Design review of a nanobody against streptococcal ribosomal protein L19

The site on 50S ribosomal protein L19 from Streptococcus poses a problem of mixed chemistry. Its strands and loops present aliphatic, methionine and aromatic side chains alongside charged ones, many of them acidic. A binder has to cover the nonpolar surface without stranding polar groups away from water or a partner. The binder here is a 119-residue nanobody. All structures and outcomes are computed, with designs compared by their predicted interfaces, and none has been confirmed by experiment.

Target sequence: MKLEINNNIQIDNETEMIHEIHDCQFIEKGSYVYLNYINAEGERVVIKANHEELLMTRFSNPKSVMRFHRETPALVNIPTPLGVQHLITETSHYQFDLSQQRLHINYVLKQTETGDCFANYELRIQWY

Starting nanobody: QVQLQESGGGLVQPGGSLRLSCAASGFTFRLSVMSWVRQAPGEGREWVSTIFQSSDRTYYADSVKGRFTIARDNVKNTLYLLMDSLKSDDTAVYYCARLDLRLFPEYYWGQGTQVTVSS

Modelled complex:
């Protein structure tokens, strides 16, 4: 199967688009789907998602985890050389369509200590 | 490879001024969110200031607001911290940091430059 990731990132008046295509394994288990792929750095990435939430785990050293929840802010811990940075995602749109094999998420990334918003994001995930 | 090299630190008297510089390469500087972070001896890291892609979108920690100015030169790919009215509490190693805002956000850090405020 193929996995396509589009991530549009808006910072002020500037937009950056990340577009990735990977070979993936798809597993449906309980109310969750699992998409496994190897990124360009050779790291395993697991996407776990259902109708309410998405969890992305990159198996780097240390491991990196992104969380998104339809209704509530989600904690994100970003490893840095000087320690772990605590951020949150606030999701404004969450659409999980298993029949079309698509995920569509609009979110913002904020710093927990200051409340500063870094960017507005659109994330589209599609597998086929 | 992302590279961040800080310079401009040194010994200065209380009330003095310094300008820190951070030379950047290996990424698209003009599109990056850039920060200064400091670490005093025996303490955790402290966020100092952030500048977004737009030079007029700047943020400061309360401890430095009104005394420090963050700036960027997108032609020279250089980040600056202008420090005025320095106090002994400003003594620290100052790190230039890039927040990469890809799907998995990552911080990249320089090796730091020492600022010492002492009479």
């Amino acid at each position: 199967m193929k996995l396509e990731i589009n991530n549009n990132i808006q910072i002020d008046n500037e937009t950056e688009m990340i577009h990735e295509i990977h070979d993936c394994q798809f597993i449906e288990k309980g109310s969750y789907v699992y998409l496994n792929y190897i990124n360009a750095e050779g790291e395993r990435v697991v996407i776990k998602a259902n109708h309410e939430e998405l969890l992305m785990t990159r198996f780097s050293n240390p491991k990196s985890v992104m969380r998104f929840h339809r209704e509530t802010p989600a904690l994100v811990n970003i490893p840095t050389p000087l320690g772990v940075q605590h951020l949150i995602t606030e999701t404004s749109h969450y659409q999980f369509d298993l029949s079309q094999q698509r995920l569509h998420i609009n979110y913002v990334l904020k710093q927990t200590e200051t409340g500063d918003c870094f960017a507005n994001y659109e994330l589209r995930i599609q597998w086929y | 490879q992302v590279q961040l090299q800080e310079s401009g630190g040194g010994l200065v008297q209380p009330g003095g001024s310094l300008r820190l510089s951070c030379a950047a390469s290996g990424f698209t500087f003009r599109l990056s969110v850039m920060s200064w972070v400091r670490q005093a001896p025996g303490e955790g890291r402290e966020w100092v200031s952030t500048i977004f892609q737009s030079s007029d979108r700047t943020y400061y920690a309360d401890s430095v607001k009104g005394r420090f100015t963050i700036a960027r030169d997108n032609v020279k790919n250089t980040l600056y911290l202008l420090m005025d009215s320095l106090k002994s509490d400003d003594t620290a190693v100052y790190y230039c940091a890039r927040l990469d805002l890809r799907l998995f956000p990552e911080y990249y850090w320089g090796q730091g430059t020492q600022v010492t405020v002492s009479s």

Residues are numbered sequentially along each chain, without an antibody numbering scheme. Each step makes one or more substitutions in the incumbent, the best nanobody so far.

Step 1 is p.Ser54Asn in CDR2, where the serine only grazes target Asp12. The variant ranks about level with the incumbent and is not kept. Asparagine makes the same marginal contact, which suggests that exchanging small polar groups at this edge matters little.

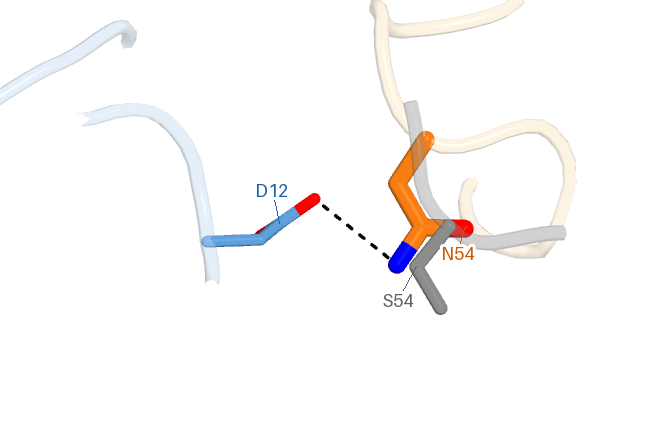
The p.Ser54Asn substitution beside target Asp12, with the old side chain in gray, the new one in orange and the target in blue. The close-ups each come from a single predicted structure, whose polar contacts are dashed; the discussion ignores those that don't recur across predictions.

Step 2, p.Arg57Asn, replaces a CDR2 arginine that forms a salt bridge with target Asp12 and a hydrogen bond to the backbone of target Cys117. It scores below the incumbent, so Arg57 stays. Asparagine finds no lasting partner, probably because it lacks both the reach and the positive charge that suit this acidic region.

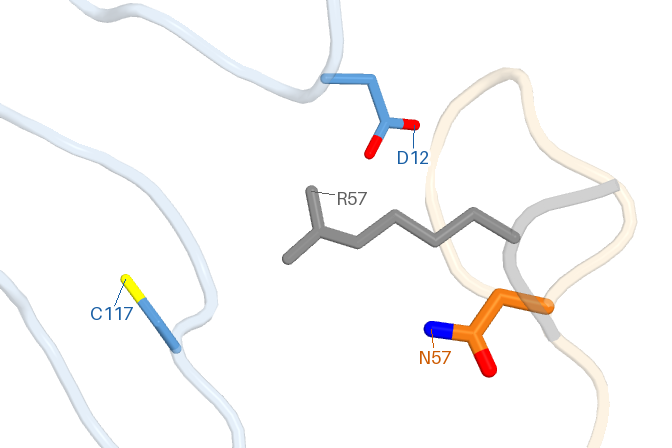
The p.Arg57Asn substitution with target Asp12 and Cys117.

Step 3 makes p.Tyr107Trp in CDR3, where the tyrosine lies against target Ile78, Thr80 and Gln85. This design ranks better and becomes the incumbent. Tryptophan rests on Thr80 and forms a hydrogen bond with Gln85, while binder Arg57 loses its salt bridge to target Asp12. The indole may help by combining a broad ring with a donor well placed for the glutamine.

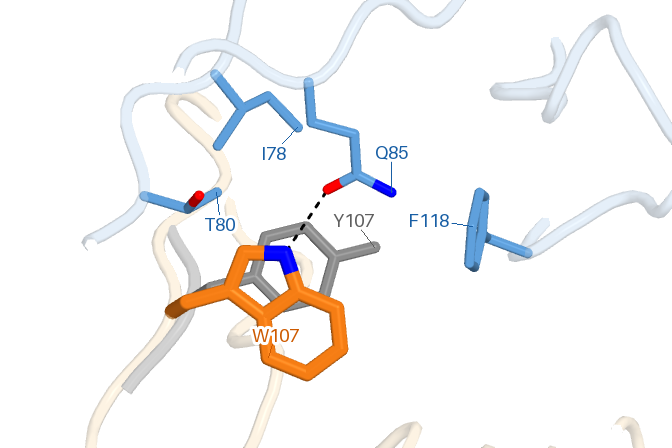
The p.Tyr107Trp substitution with target Ile78, Thr80, Gln85 and Phe118.

Step 4, p.Phe52Gly, removes a CDR2 ring that sits against target Asp116 and Phe118. The variant ranks worse and is set aside. Glycine makes no stable contact, and in the binder framework Trp47 replaces Arg45 against target Leu82. Uncovering the target's Phe118 is a likely cost, and glycine's flexibility may add to it.

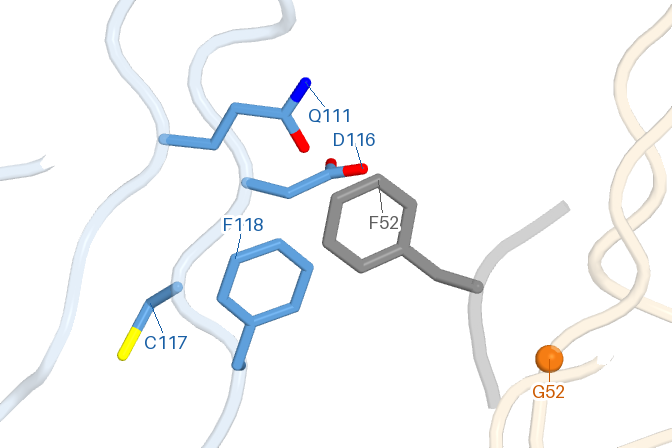
The p.Phe52Gly substitution near target Gln111, Asp116, Cys117 and Phe118.

Step 5 is p.Leu31Lys in CDR1, where leucine touches target Ile11, Glu14 and Glu16. It scores below the incumbent, which stands. Lysine merely brushes Glu14. Binder Val33 and Val37 also lose their respective contacts with target Phe118 and Leu82, although binder Leu101 picks up target Ile11. The glutamates might seem to invite a positive charge, but their methylene groups and the isoleucine appear to form a surface better served by nonpolar packing.

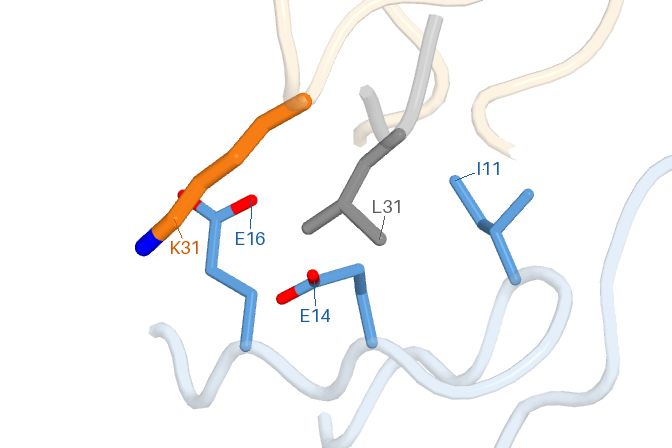
The p.Leu31Lys substitution among target Ile11, Glu14 and Glu16.

Step 6, p.Phe52Ala, puts a methyl group in place of the ring that meets target Asp116 and Phe118. The design ranks worse, and Phe52 remains. Alanine holds no contact with the target, while binder Trp47 again reaches target Leu82. Since alanine is less flexible than glycine and still falls short, missing side-chain bulk is the simpler explanation for both results.

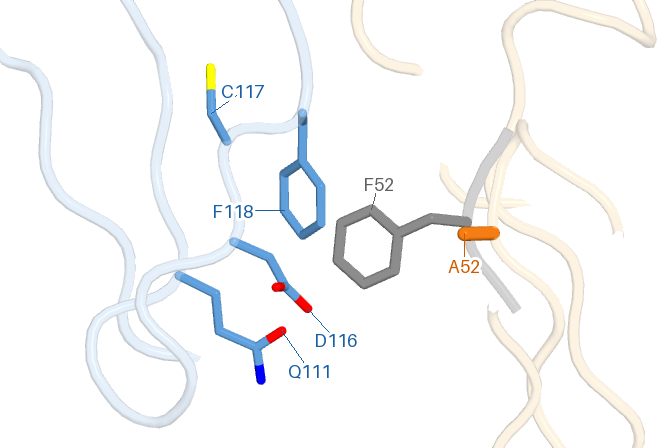
The p.Phe52Ala substitution near target Gln111, Asp116, Cys117 and Phe118.

Step 7 introduces p.Pro105Phe in CDR3, where proline nestles among target Met66, Ile78 and Leu109. The variant scores below the incumbent and is dropped. Phenylalanine lies against target Ser64, Ile78 and Pro79, with a backbone hydrogen bond to Ser64. Other contacts shift too: binder Leu99 and Leu103 lose target Phe118 and Leu123 respectively, while binder Leu101 gains target Leu109 and binder Arg102 gains a backbone hydrogen bond to target Asn7. Proline's compact, constrained ring probably supports a loop shape that these new contacts cannot make up for.

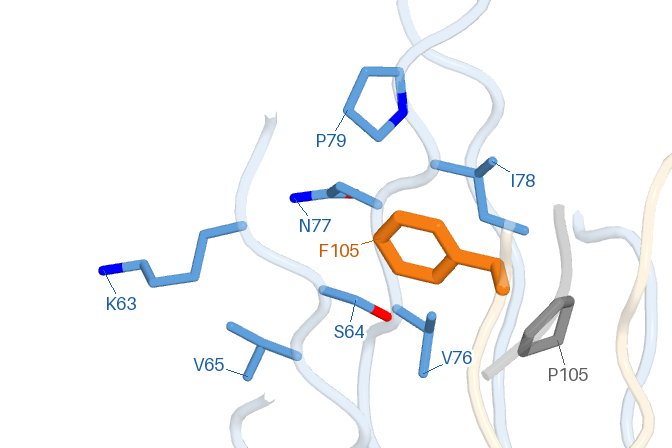
The p.Pro105Phe substitution with target Ser64, Ile78, Pro79 and their neighbors.

Step 8 combines p.Ser32Glu + p.Phe52Leu + p.Arg102Gly. Ser32 in CDR1 has no regular partner, Phe52 covers target Asp116 and Phe118, and Arg102 in CDR3 leans on target Ile18. The combination ranks better, and all three substitutions carry forward. Glu32 likewise has no regular partner, Leu52 preserves the contacts of the ring, and Gly102 skims target Asn7, Ile9, Ile18 and Tyr121. Binder Leu103 now reaches target Ile5. Leucine seems large enough for position 52, and glycine may let CDR3 settle more closely, but the gain cannot be assigned to any one substitution.

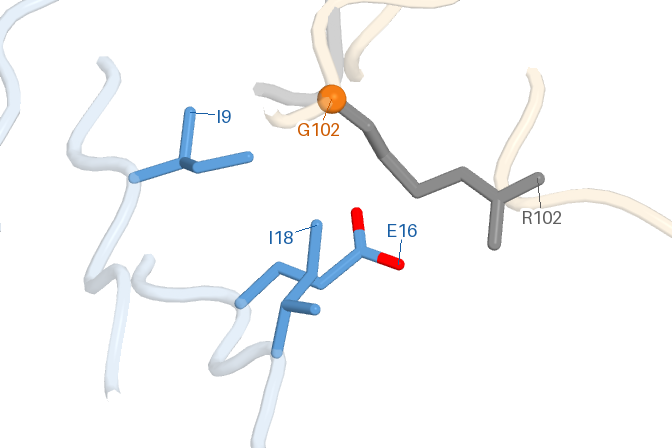
The p.Arg102Gly substitution with target Ile9, Glu16 and Ile18.

Step 9, p.Leu31Met, changes the leucine lying on target Ile11, Glu14 and Glu16. It scores above the incumbent and takes its place. Methionine retains those contacts and extends to target Ile9 and Thr15. Its long, unbranched side chain plausibly follows the strand surface more fully than leucine, without the charge that lysine would have to bury.

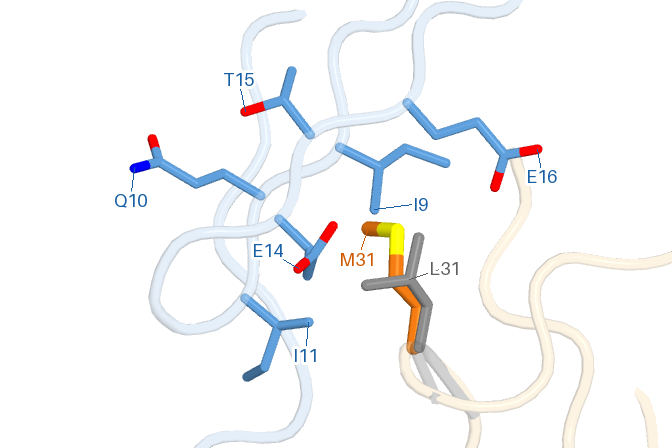
The p.Leu31Met substitution with target Ile9, Ile11, Glu14, Thr15 and Glu16.

Step 10 applies p.Phe29Thr + p.Met31Leu + p.Trp107Phe. Phe29 in CDR1 has no consistent target contact, Met31 spans the patch just described, and Trp107 forms a hydrogen bond with target Gln85. The result ranks far worse, and none of it is kept. Thr29 grazes target Glu16. Leu31 touches target Ile9, Ile11 and Glu16, with a backbone hydrogen bond to the last, and Phe107 rests on target Thr80 without the Gln85 bond. Elsewhere, binder Arg30 and Leu52 lose their respective packing against target Glu14 and Asp116, and binder Gln53 loses its hydrogen bond to the backbone of target Phe118. Giving up two favored side chains probably contributes, and Phe29 may support CDR1 from within, but these effects cannot be separated.

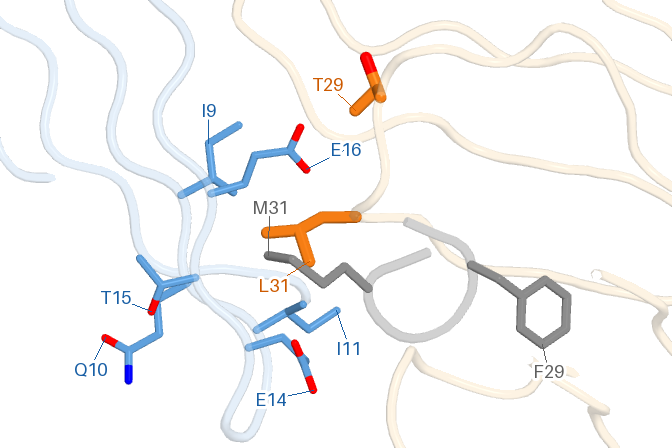
The p.Phe29Thr + p.Met31Leu substitutions with target Ile9, Ile11, Glu14, Thr15 and Glu16.

Step 11 is p.Leu101Val in CDR3. The leucine presses against target Phe118 and makes a backbone hydrogen bond to target Tyr121. The variant scores below the incumbent, so Leu101 stays. Valine keeps the hydrogen bond but loses Phe118. Binder Met31 also comes away from target Glu14 and Thr15, while binder Trp107 gains target Thr80. Being nonpolar is apparently insufficient here if the side chain is too short to reach the aromatic ring.

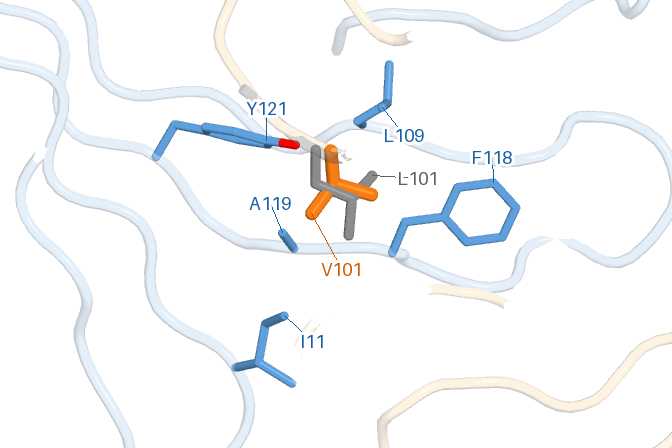
The p.Leu101Val substitution with target Ile11, Leu109, Phe118, Ala119 and Tyr121.

Step 12 brings together p.Met31Tyr + p.Val33Leu + p.Pro105Met. Met31 covers the patch around target Ile11, Val33 in CDR1 touches target Phe118, and Pro105 sits among target Met66, Ile78 and Leu109. This design scores far below the incumbent and is discarded. The prediction cannot place it reliably on the target, so there are no new contacts to explain the result. Enlarging three packed side chains at once may crowd the interface, though no single one can be blamed.

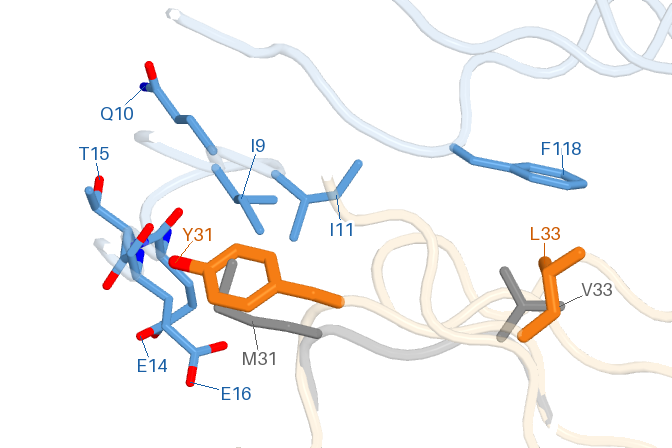
The p.Met31Tyr + p.Val33Leu substitutions, laid onto the incumbent's pose, with target Ile9, Ile11, Glu14, Glu16 and Phe118.

Step 13, p.Trp107Tyr, restores the starting residue where tryptophan forms a hydrogen bond with target Gln85. It ranks worse, and Trp107 is retained. Tyrosine also bonds to Gln85 and lies against target Ile78, Thr80 and Gln85, so the contacts do not explain the loss. The preference agrees with step 3, but the hydrogen bond alone cannot account for it.

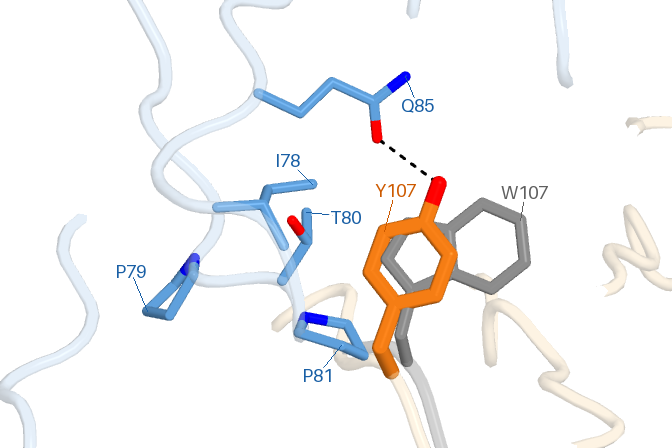
The p.Trp107Tyr substitution with target Ile78, Pro79, Thr80, Pro81 and Gln85.

Step 14 makes p.Thr28Asn + p.Leu101Trp + p.Gly102Leu. Thr28 in CDR1 forms a hydrogen bond with target Glu16, Leu101 engages target Phe118 and Tyr121, and Gly102 lightly touches target Asn7, Ile9, Ile18 and Tyr121. The variant ranks far worse and leaves the incumbent in place. No dependable arrangement of the complex emerges. Two bulky neighbors in a closely fitted stretch of CDR3 could keep the loop from seating, but the change at position 28 may also matter.

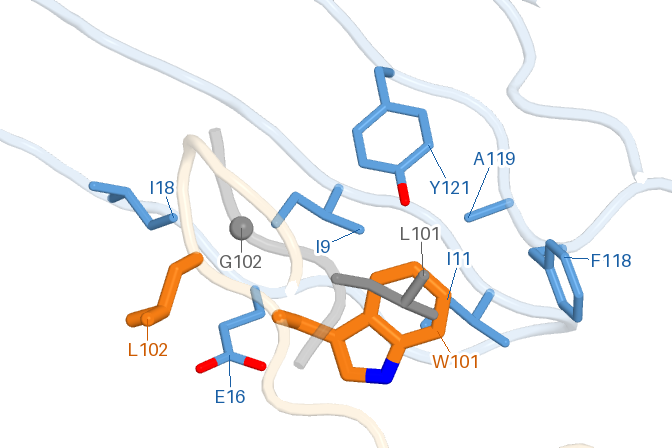
The p.Leu101Trp + p.Gly102Leu substitutions with target Ile9, Ile11, Ile18, Phe118 and Tyr121.

Step 15 is p.Leu103Ser, at a CDR3 leucine in contact with target Ile5 and Met56. It scores about the same as the incumbent and is not adopted. Serine gives up that packing and forms a hydrogen bond with target Asn7. The polar contact may offset the lost nonpolar ones, or the position may simply contribute little.

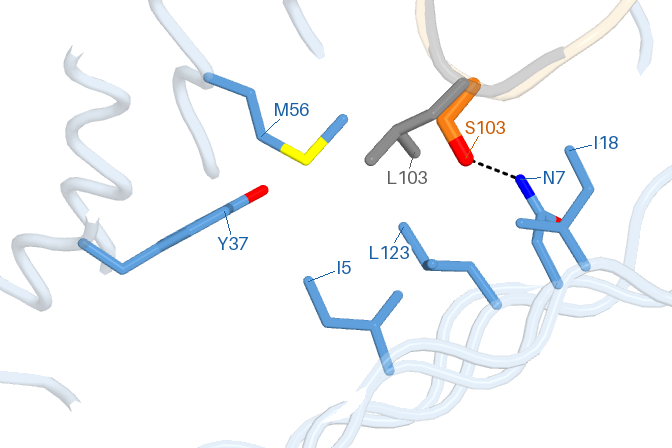
The p.Leu103Ser substitution with target Ile5, Asn7, Ile18, Tyr37, Met56 and Leu123.

Step 16 tries p.Pro105Phe in the current incumbent, where proline still meets target Met66, Ile78 and Leu109. The design ranks far worse, and proline stays. Phenylalanine touches Ile78 and Leu109 but loses Met66. Binder Tyr59 parts from target Thr114, and binder Trp107 gains target Thr80. With the same substitution disfavored in two backgrounds, a need for proline's small size or backbone constraint is a reasonable inference.

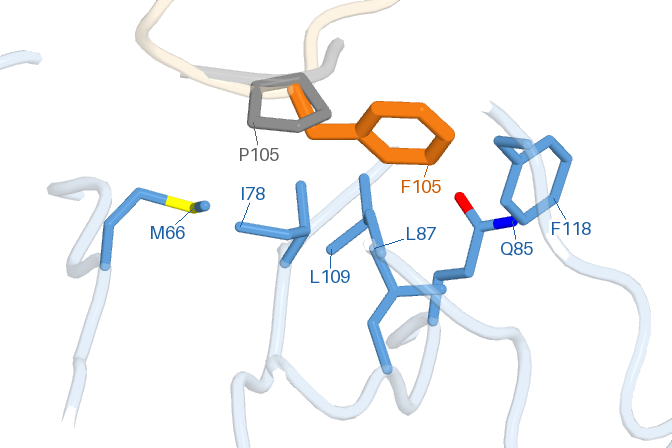
The p.Pro105Phe substitution with target Met66, Ile78, Gln85, Leu87, Leu109 and Phe118.

The best design overall is the incumbent from step 9, carrying p.Leu31Met + p.Ser32Glu + p.Phe52Leu + p.Arg102Gly + p.Tyr107Trp. It ranks far better than the starting nanobody, and its interface is predicted with confidence.

Final nanobody: QVQLQESGGGLVQPGGSLRLSCAASGFTFRMEVMSWVRQAPGEGREWVSTILQSSDRTYYADSVKGRFTIARDNVKNTLYLLMDSLKSDDTAVYYCARLDLGLFPEWYWGQGTQVTVSS

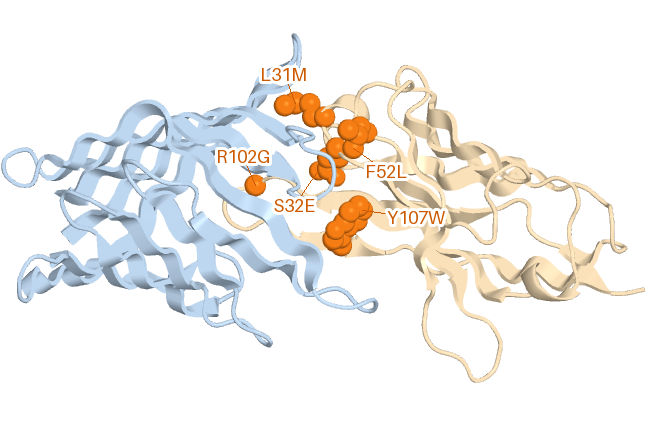
The whole final complex, with the target in pale blue, the binder in pale orange and the side chains that differ from the start as orange spheres.

The predictions favor a binder that covers this target's nonpolar patches with side chains of matching size. Target Phe118 is surrounded by binder Val33, Leu52, Leu99 and Leu101. Position 52 needs the reach of leucine or phenylalanine, and position 101 does better with leucine than valine. The surface around target Ile9 and Ile11 prefers a long, flexible, uncharged methionine at binder position 31. In CDR3, proline is favored at 105, against target Met66, Ile78 and Leu109, and tryptophan at 107, beside target Gln85.

Other parts of the modelled interface look worth preserving, although no substitution tests them. Binder Phe104 spreads over target Val45, Met56, Thr57, Arg58, Ser64 and Met66, while framework Val37, Arg45 and Trp109 cover the target loop at Pro81 and Leu82. Salt bridges join binder Arg30 to target Glu14 and binder Glu106 to target Arg58. Binder Arg57, which is tested and preferred to asparagine, pairs with target Asp116 in the final model.

The predictions tolerate asparagine at binder position 54 and serine at 103, and they support Glu32, Leu52 and Gly102 as an improvement only in combination. They argue against glycine or alanine at 52, valine at 101, phenylalanine at 105, and lysine at 31 despite the acidic neighbors. They also disfavor, with the individual causes unresolved, enlarging several interface side chains at once.